Engineer: The target is an 8-oxo-dGTP diphosphatase from Actinomycetes, with this sequence: MAKRINVVGAVLTEGTKVLAAQRGEAMSLAGFWEFPGGKIEHGETPQQALRRELQEELLCTAEIGEKVTTTEYDYDFGTVILTTFFGTIVDQEPTLTEHAEVRWVEAAELANLPWAPADVPAVDLVVAHFAA

The starting binder is a 120-residue nanobody: QVQLVESGGGMVQPGGSLRLSCAASGFTFSDYQMSWVRRAPGKGPEWVSSIIWDGSITLYADSVKGRFTISRDNAKNTLYLQMNSLKPEDTALYYCAKHSIDPTDNKVDWGQGTQVTVSS

Numbering runs sequentially along each chain, with no antibody scheme. Where does the binder sit?

Analyst: Mostly around the target's loop from E25 to A30. The binder's framework meets target E25, CDR2 covers target F32, and CDR3 reaches toward target Y75 and F77. The structures and binding changes here are all computational predictions, not observations.

Engineer: The starting design is our baseline. The first trial is P103→Y in CDR3. The proline rests against target L29, Y75 and F77, and its backbone hydrogen-bonds to target R23. Is complex formation favoured or disfavoured?

Analyst: Disfavoured, in the prediction, so the baseline stays. Tyrosine keeps those contacts and adds target S28, so no lost contact explains the result. Proline's rigid ring may help shape the loop.

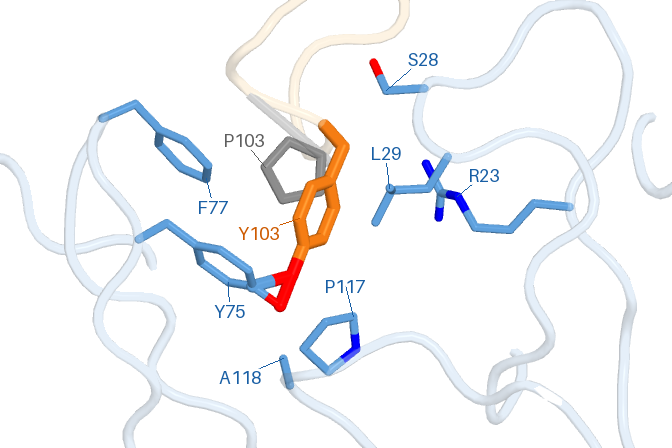
Binder P103→Y, with the old side chain gray, the new one orange and target residues blue, including R23, L29, Y75 and F77. Here and below, any dashes link polar atoms that lie close in one sampled model; the discussion ignores those that don't recur across predictions.

Engineer: Next are I57→F and H99→S. Binder I57 in CDR2 touches target F32, while H99 in CDR3 hydrogen-bonds to the backbone of target M27 and lies against S28. Is binding preserved, improved or reduced?

Analyst: Predicted binding is greatly reduced, and neither mutation is kept. The variant has no reliable pose from which to read contacts. Serine may be too short to replace histidine's hydrogen bond, but the bulkier phenylalanine could also be responsible.

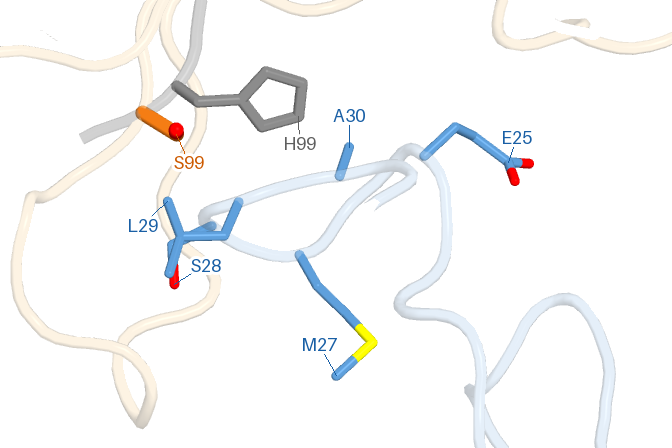
Binder H99→S beside target M27, S28, L29 and A30.

Engineer: Would H99→F with P103→L disrupt binding? These replace the histidine at target M27 and S28, and the proline at target R23, L29, Y75 and F77.

Analyst: Yes, severe disruption is predicted, so the baseline holds. The binder cannot be placed with confidence. Phenylalanine lacks histidine's hydrogen-bonding nitrogens, and leucine frees a backbone that proline restrains, so either could contribute.

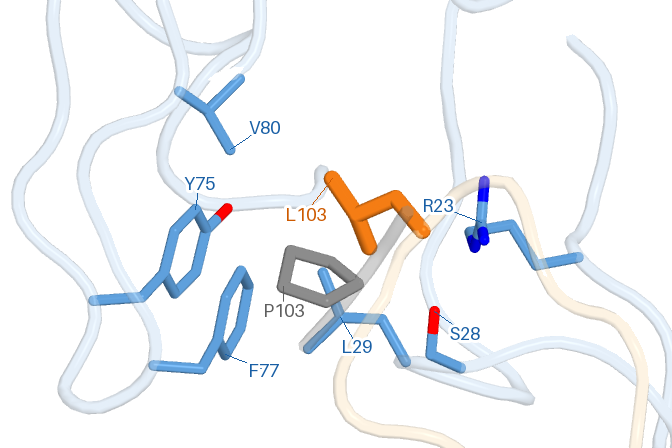
Binder P103→L among target R23, L29, Y75, F77 and V80.

Engineer: Binder D102 in CDR3 forms a salt bridge with target K3, touches target F77 and makes a backbone hydrogen bond to target S28. How does D102→Y alter recognition?

Analyst: Modelled recognition worsens sharply, leaving no dependable pose, and aspartate stays. This mutation comes alone, so the position itself matters. A large neutral ring probably forfeits the charge pairing with the target's lysine, and may also crowd the site.

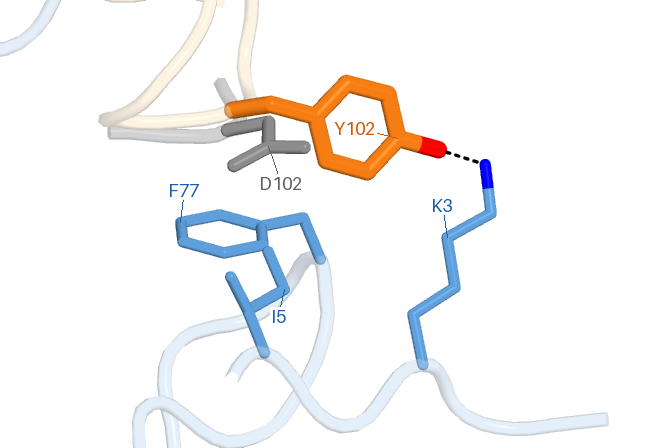
Binder D102→Y near target K3, I5 and F77.

Engineer: Now Q33→Y with T104→V. Binder Q33 in CDR1 touches target L29 and hydrogen-bonds to the backbone of L29 and A30. Binder T104 in CDR3 sits against target I5 and K39. Does the pair favour or disfavour the complex?

Analyst: It is predicted to disfavour it strongly, and is dropped. No trustworthy arrangement emerges. Tyrosine may fit poorly against the target loop, or threonine's hydroxyl may be missed beside the target's lysine; this trial cannot separate the two.

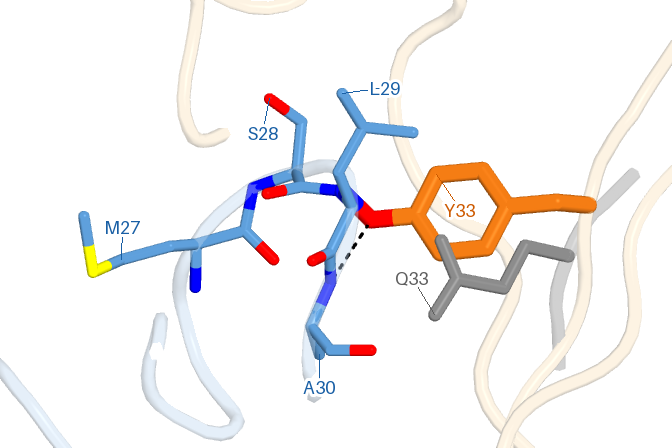
Binder Q33→Y beside target M27, S28, L29 and A30.

Engineer: What about N106→K and K107→D in CDR3? The asparagine only grazes target A26, M27, S28 and E98, and the lysine has no lasting contact. Is binding preserved, improved or reduced?

Analyst: Improved, by prediction, and both mutations enter the baseline. Binder K106 forms a salt bridge with target E98, while binder D107 finds no steady partner. Turning a glancing contact into a charge pair is a plausible reason, though neither mutation is tried alone.

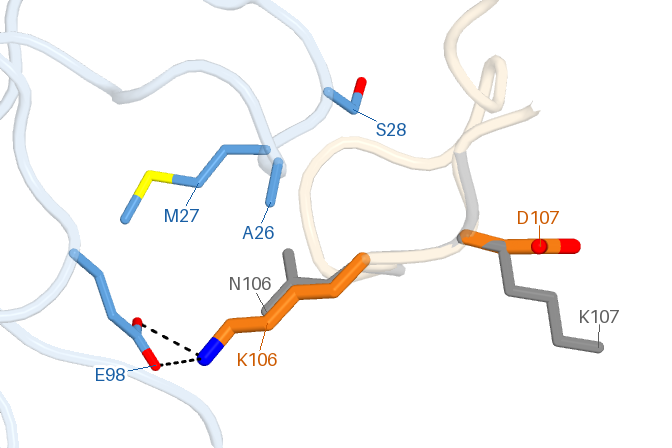
Binder N106→K and K107→D with target A26, M27, S28 and E98.

Engineer: Then come W53→H in CDR2 and I101→L in CDR3. The tryptophan has no stable contact with the target, and the isoleucine leans on target F77. Would these disrupt binding?

Analyst: No, they are expected to enhance it, and both carry forward. Binder H53 also lacks a steady contact, L101 only brushes target F77, and binder S100 loses its backbone hydrogen bond to target S28. The contacts do not explain this gain.

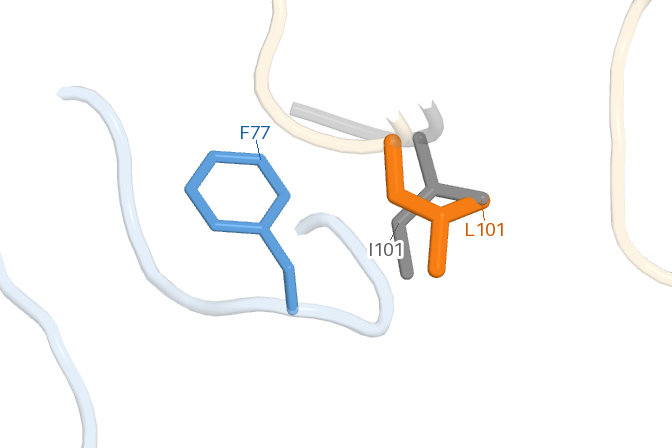
Binder I101→L next to target F77.

Engineer: How does Q33→Y with I52→L alter recognition? The glutamine holds the backbone of target L29 and A30, and the isoleucine, in CDR2, touches target F32.

Analyst: Computed recognition becomes much worse, so both are discarded. Yet binder Y33 keeps the hydrogen bonds and lies against target L29, A30 and F32, and binder L52 still meets F32. Binder H99 gains target A26, and the S100 hydrogen bond returns. These contacts offer no clear cause. Both trials containing Q33→Y fare badly, which casts suspicion on the tyrosine without isolating it.

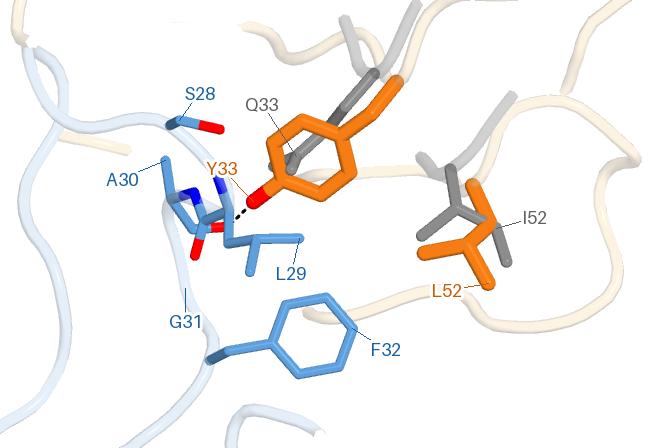
Binder Q33→Y and I52→L against target L29, A30, G31 and F32.

Engineer: Binder V108 in CDR3 rests on target A26. Is complex formation favoured or disfavoured by V108→A?

Analyst: Favoured, according to the prediction, and alanine joins the baseline. It still touches target A26, which binder W110 now reaches too. Binder H99 gains target A30 and binder S100 regains its bond to target S28, although binder P103 loses target L29. The smaller side chain may let its neighbours settle closer to the target loop.

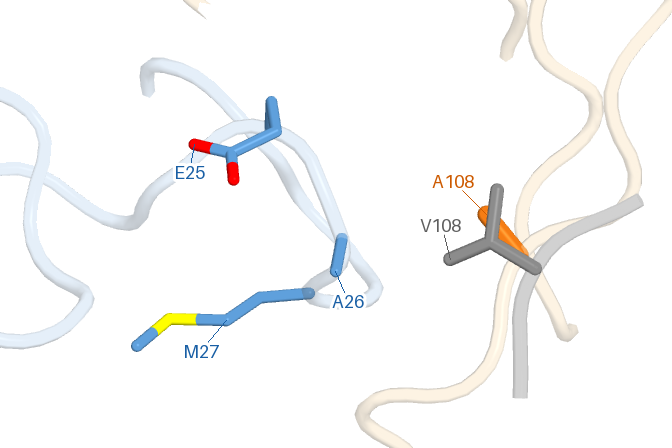
Binder V108→A beside target E25, A26 and M27.

Engineer: Take Q33→A with S50→N. Binder Q33 hydrogen-bonds to the target backbone at L29 and A30, and binder S50 in CDR2 does so at A30. Is binding preserved, improved or reduced?

Analyst: Heavily reduced in the prediction, with no convincing pose, so the baseline is unchanged. Alanine cannot make glutamine's side-chain bonds, and asparagine puts its polar group farther out than serine. Either might loosen the hold on the target's backbone.

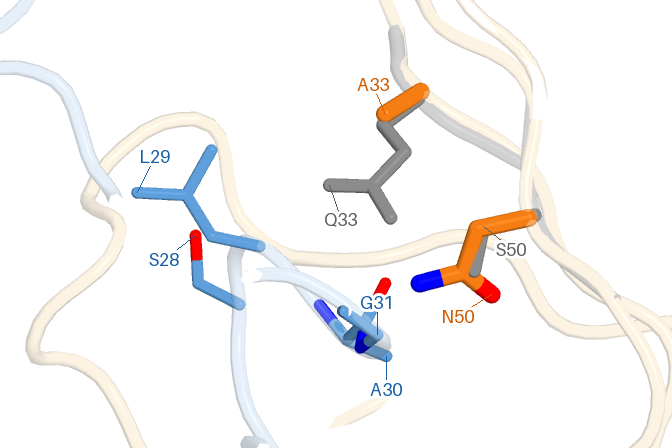
Binder S50→N and Q33→A, laid onto the baseline's pose, with target S28, L29, A30 and G31.

Engineer: Would I52→V disrupt binding? It shortens a binder side chain that touches target F32.

Analyst: No, predicted binding looks about the same, and the baseline keeps isoleucine. Valine still reaches target F32, suggesting that a slightly smaller branched hydrophobic residue is enough there.

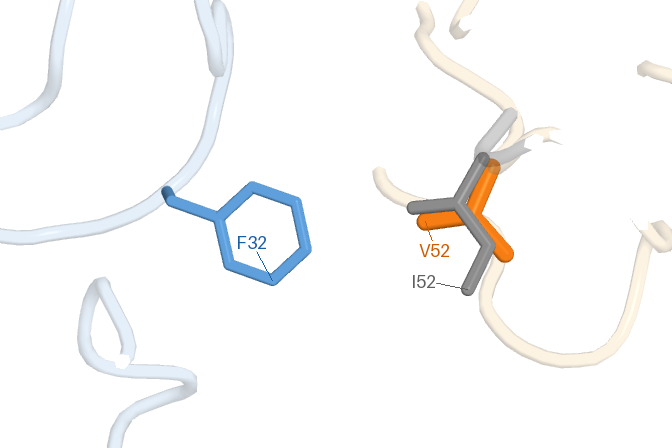
Binder I52→V next to target F32.

Engineer: How do I52→W and L59→N together alter recognition? Both original CDR2 residues touch target F32, and the leucine also meets target G31 and P114.

Analyst: Recognition is predicted to worsen greatly, and neither is adopted. The tryptophan spreads across target L29, F32, Y75 and P117. The asparagine hydrogen-bonds to the backbone of target G31 and keeps P114, but leaves F32. Binder H99 adds packing against target A26 and M27, while binder S100 loses its bond to target S28. Binder K106 also loses a salt bridge that the baseline has with target E57. The large ring may shift the binder, or leucine's hydrophobic cover may be missed.

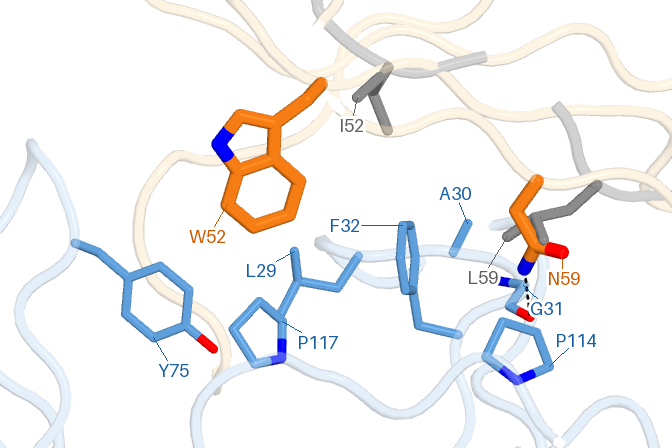
Binder L59→N and I52→W among target L29, G31, F32, Y75, P114 and P117.

Engineer: Consider P103→Y with T104→W. In this baseline the proline touches target Y75, F77 and V80, with its backbone bonded to R23. The threonine touches target I5 and K39 and hydrogen-bonds to that lysine. Is the complex favoured or disfavoured?

Analyst: Strongly disfavoured, as modelled, so the baseline stands. Binder Y103 adds hydrogen bonds to target S28 and E34. Binder W104 extends to target V7, F77 and V80 but lacks the bond to K39. Elsewhere, binder S100 loses its bond to target S28, D102 its contact with target F77, and K106 its bridge to target E57. Two bulky rings may gain their contacts by displacing the rest of CDR3.

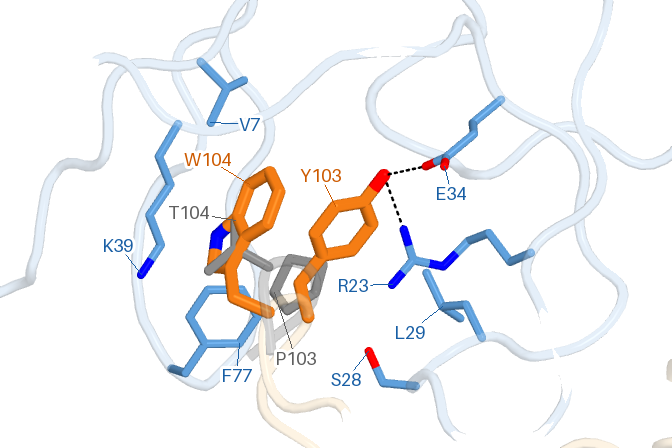
Binder P103→Y and T104→W with target V7, R23, S28, E34, K39 and F77.

Engineer: And P103→E alone, replacing that same proline against target Y75, F77 and V80? Is binding preserved, improved or reduced?

Analyst: Computed binding is greatly reduced, and proline remains. Glutamate keeps those neighbours, touches target L29 and adds hydrogen bonds to target Y75 and S28. Binder H99 gains packing on target M27, but the S100 bond disappears. As with tyrosine, losing proline's rigidity may hurt, and placing a charge in a hydrophobic patch could explain the larger penalty.

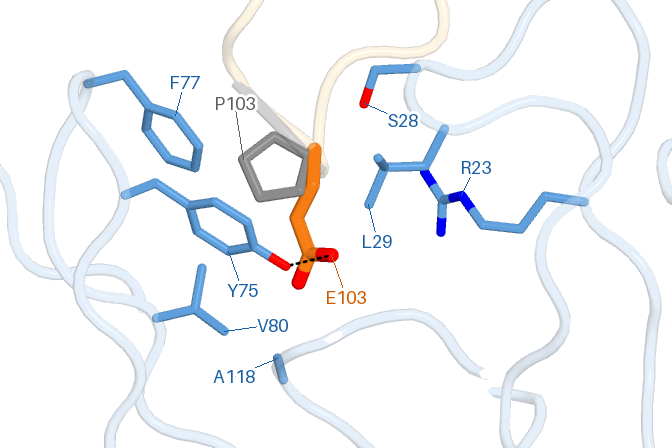
Binder P103→E among target R23, S28, L29, Y75, F77 and V80.

Engineer: Would L59→H disrupt binding? The binder's leucine lies against target G31, F32 and P114.

Analyst: Yes, binding is predicted to suffer badly, so leucine stays. Histidine touches the same residues, so the contacts alone give no reason. This nonpolar patch probably prefers leucine to a polar side chain, which would also fit the trial containing L59→N.

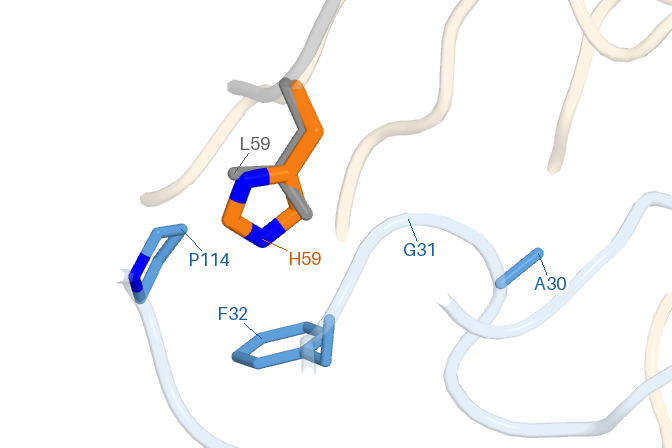
Binder L59→H against target A30, G31, F32 and P114.

Engineer: Which design comes out best overall?

Analyst: The one carrying W53→H, I101→L, N106→K, K107→D and V108→A. It is predicted to bind far better than the start, with a confidently modelled interface. Its sequence is: QVQLVESGGGMVQPGGSLRLSCAASGFTFSDYQMSWVRRAPGKGPEWVSSIIHDGSITLYADSVKGRFTISRDNAKNTLYLQMNSLKPEDTALYYCAKHSLDPTDKDADWGQGTQVTVSS

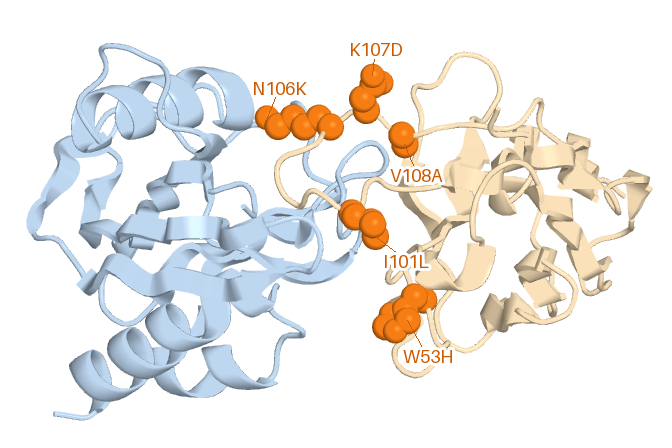
The whole final complex, with the target pale blue, the binder pale orange and side chains that differ from the start as orange spheres.

Engineer: So what does this target want from a binder?

Analyst: The predictions favour a close fit around its E25 to A30 loop. Polar binder residues Q33, S50 and H99 hydrogen-bond to that loop's backbone, though they are only ever changed in pairs of mutations. Framework W47 and W110 lie alongside, and a small alanine suits binder position 108.

Over target F32, they favour aliphatic side chains, with isoleucine or valine at binder position 52 and leucine at 59. In CDR3 they favour rigid P103 against the target's aromatic patch and acidic D102 facing target K3. The best design also keeps compact T104 and places basic K106 by target E57 and E98.

They argue against polar replacements at binder position 59, a negative charge at 103, and large aromatics at 102 or 103, and possibly at 33, 52 and 104. Extra contacts alone are a poor guide, since several variants gain them while predicted binding falls.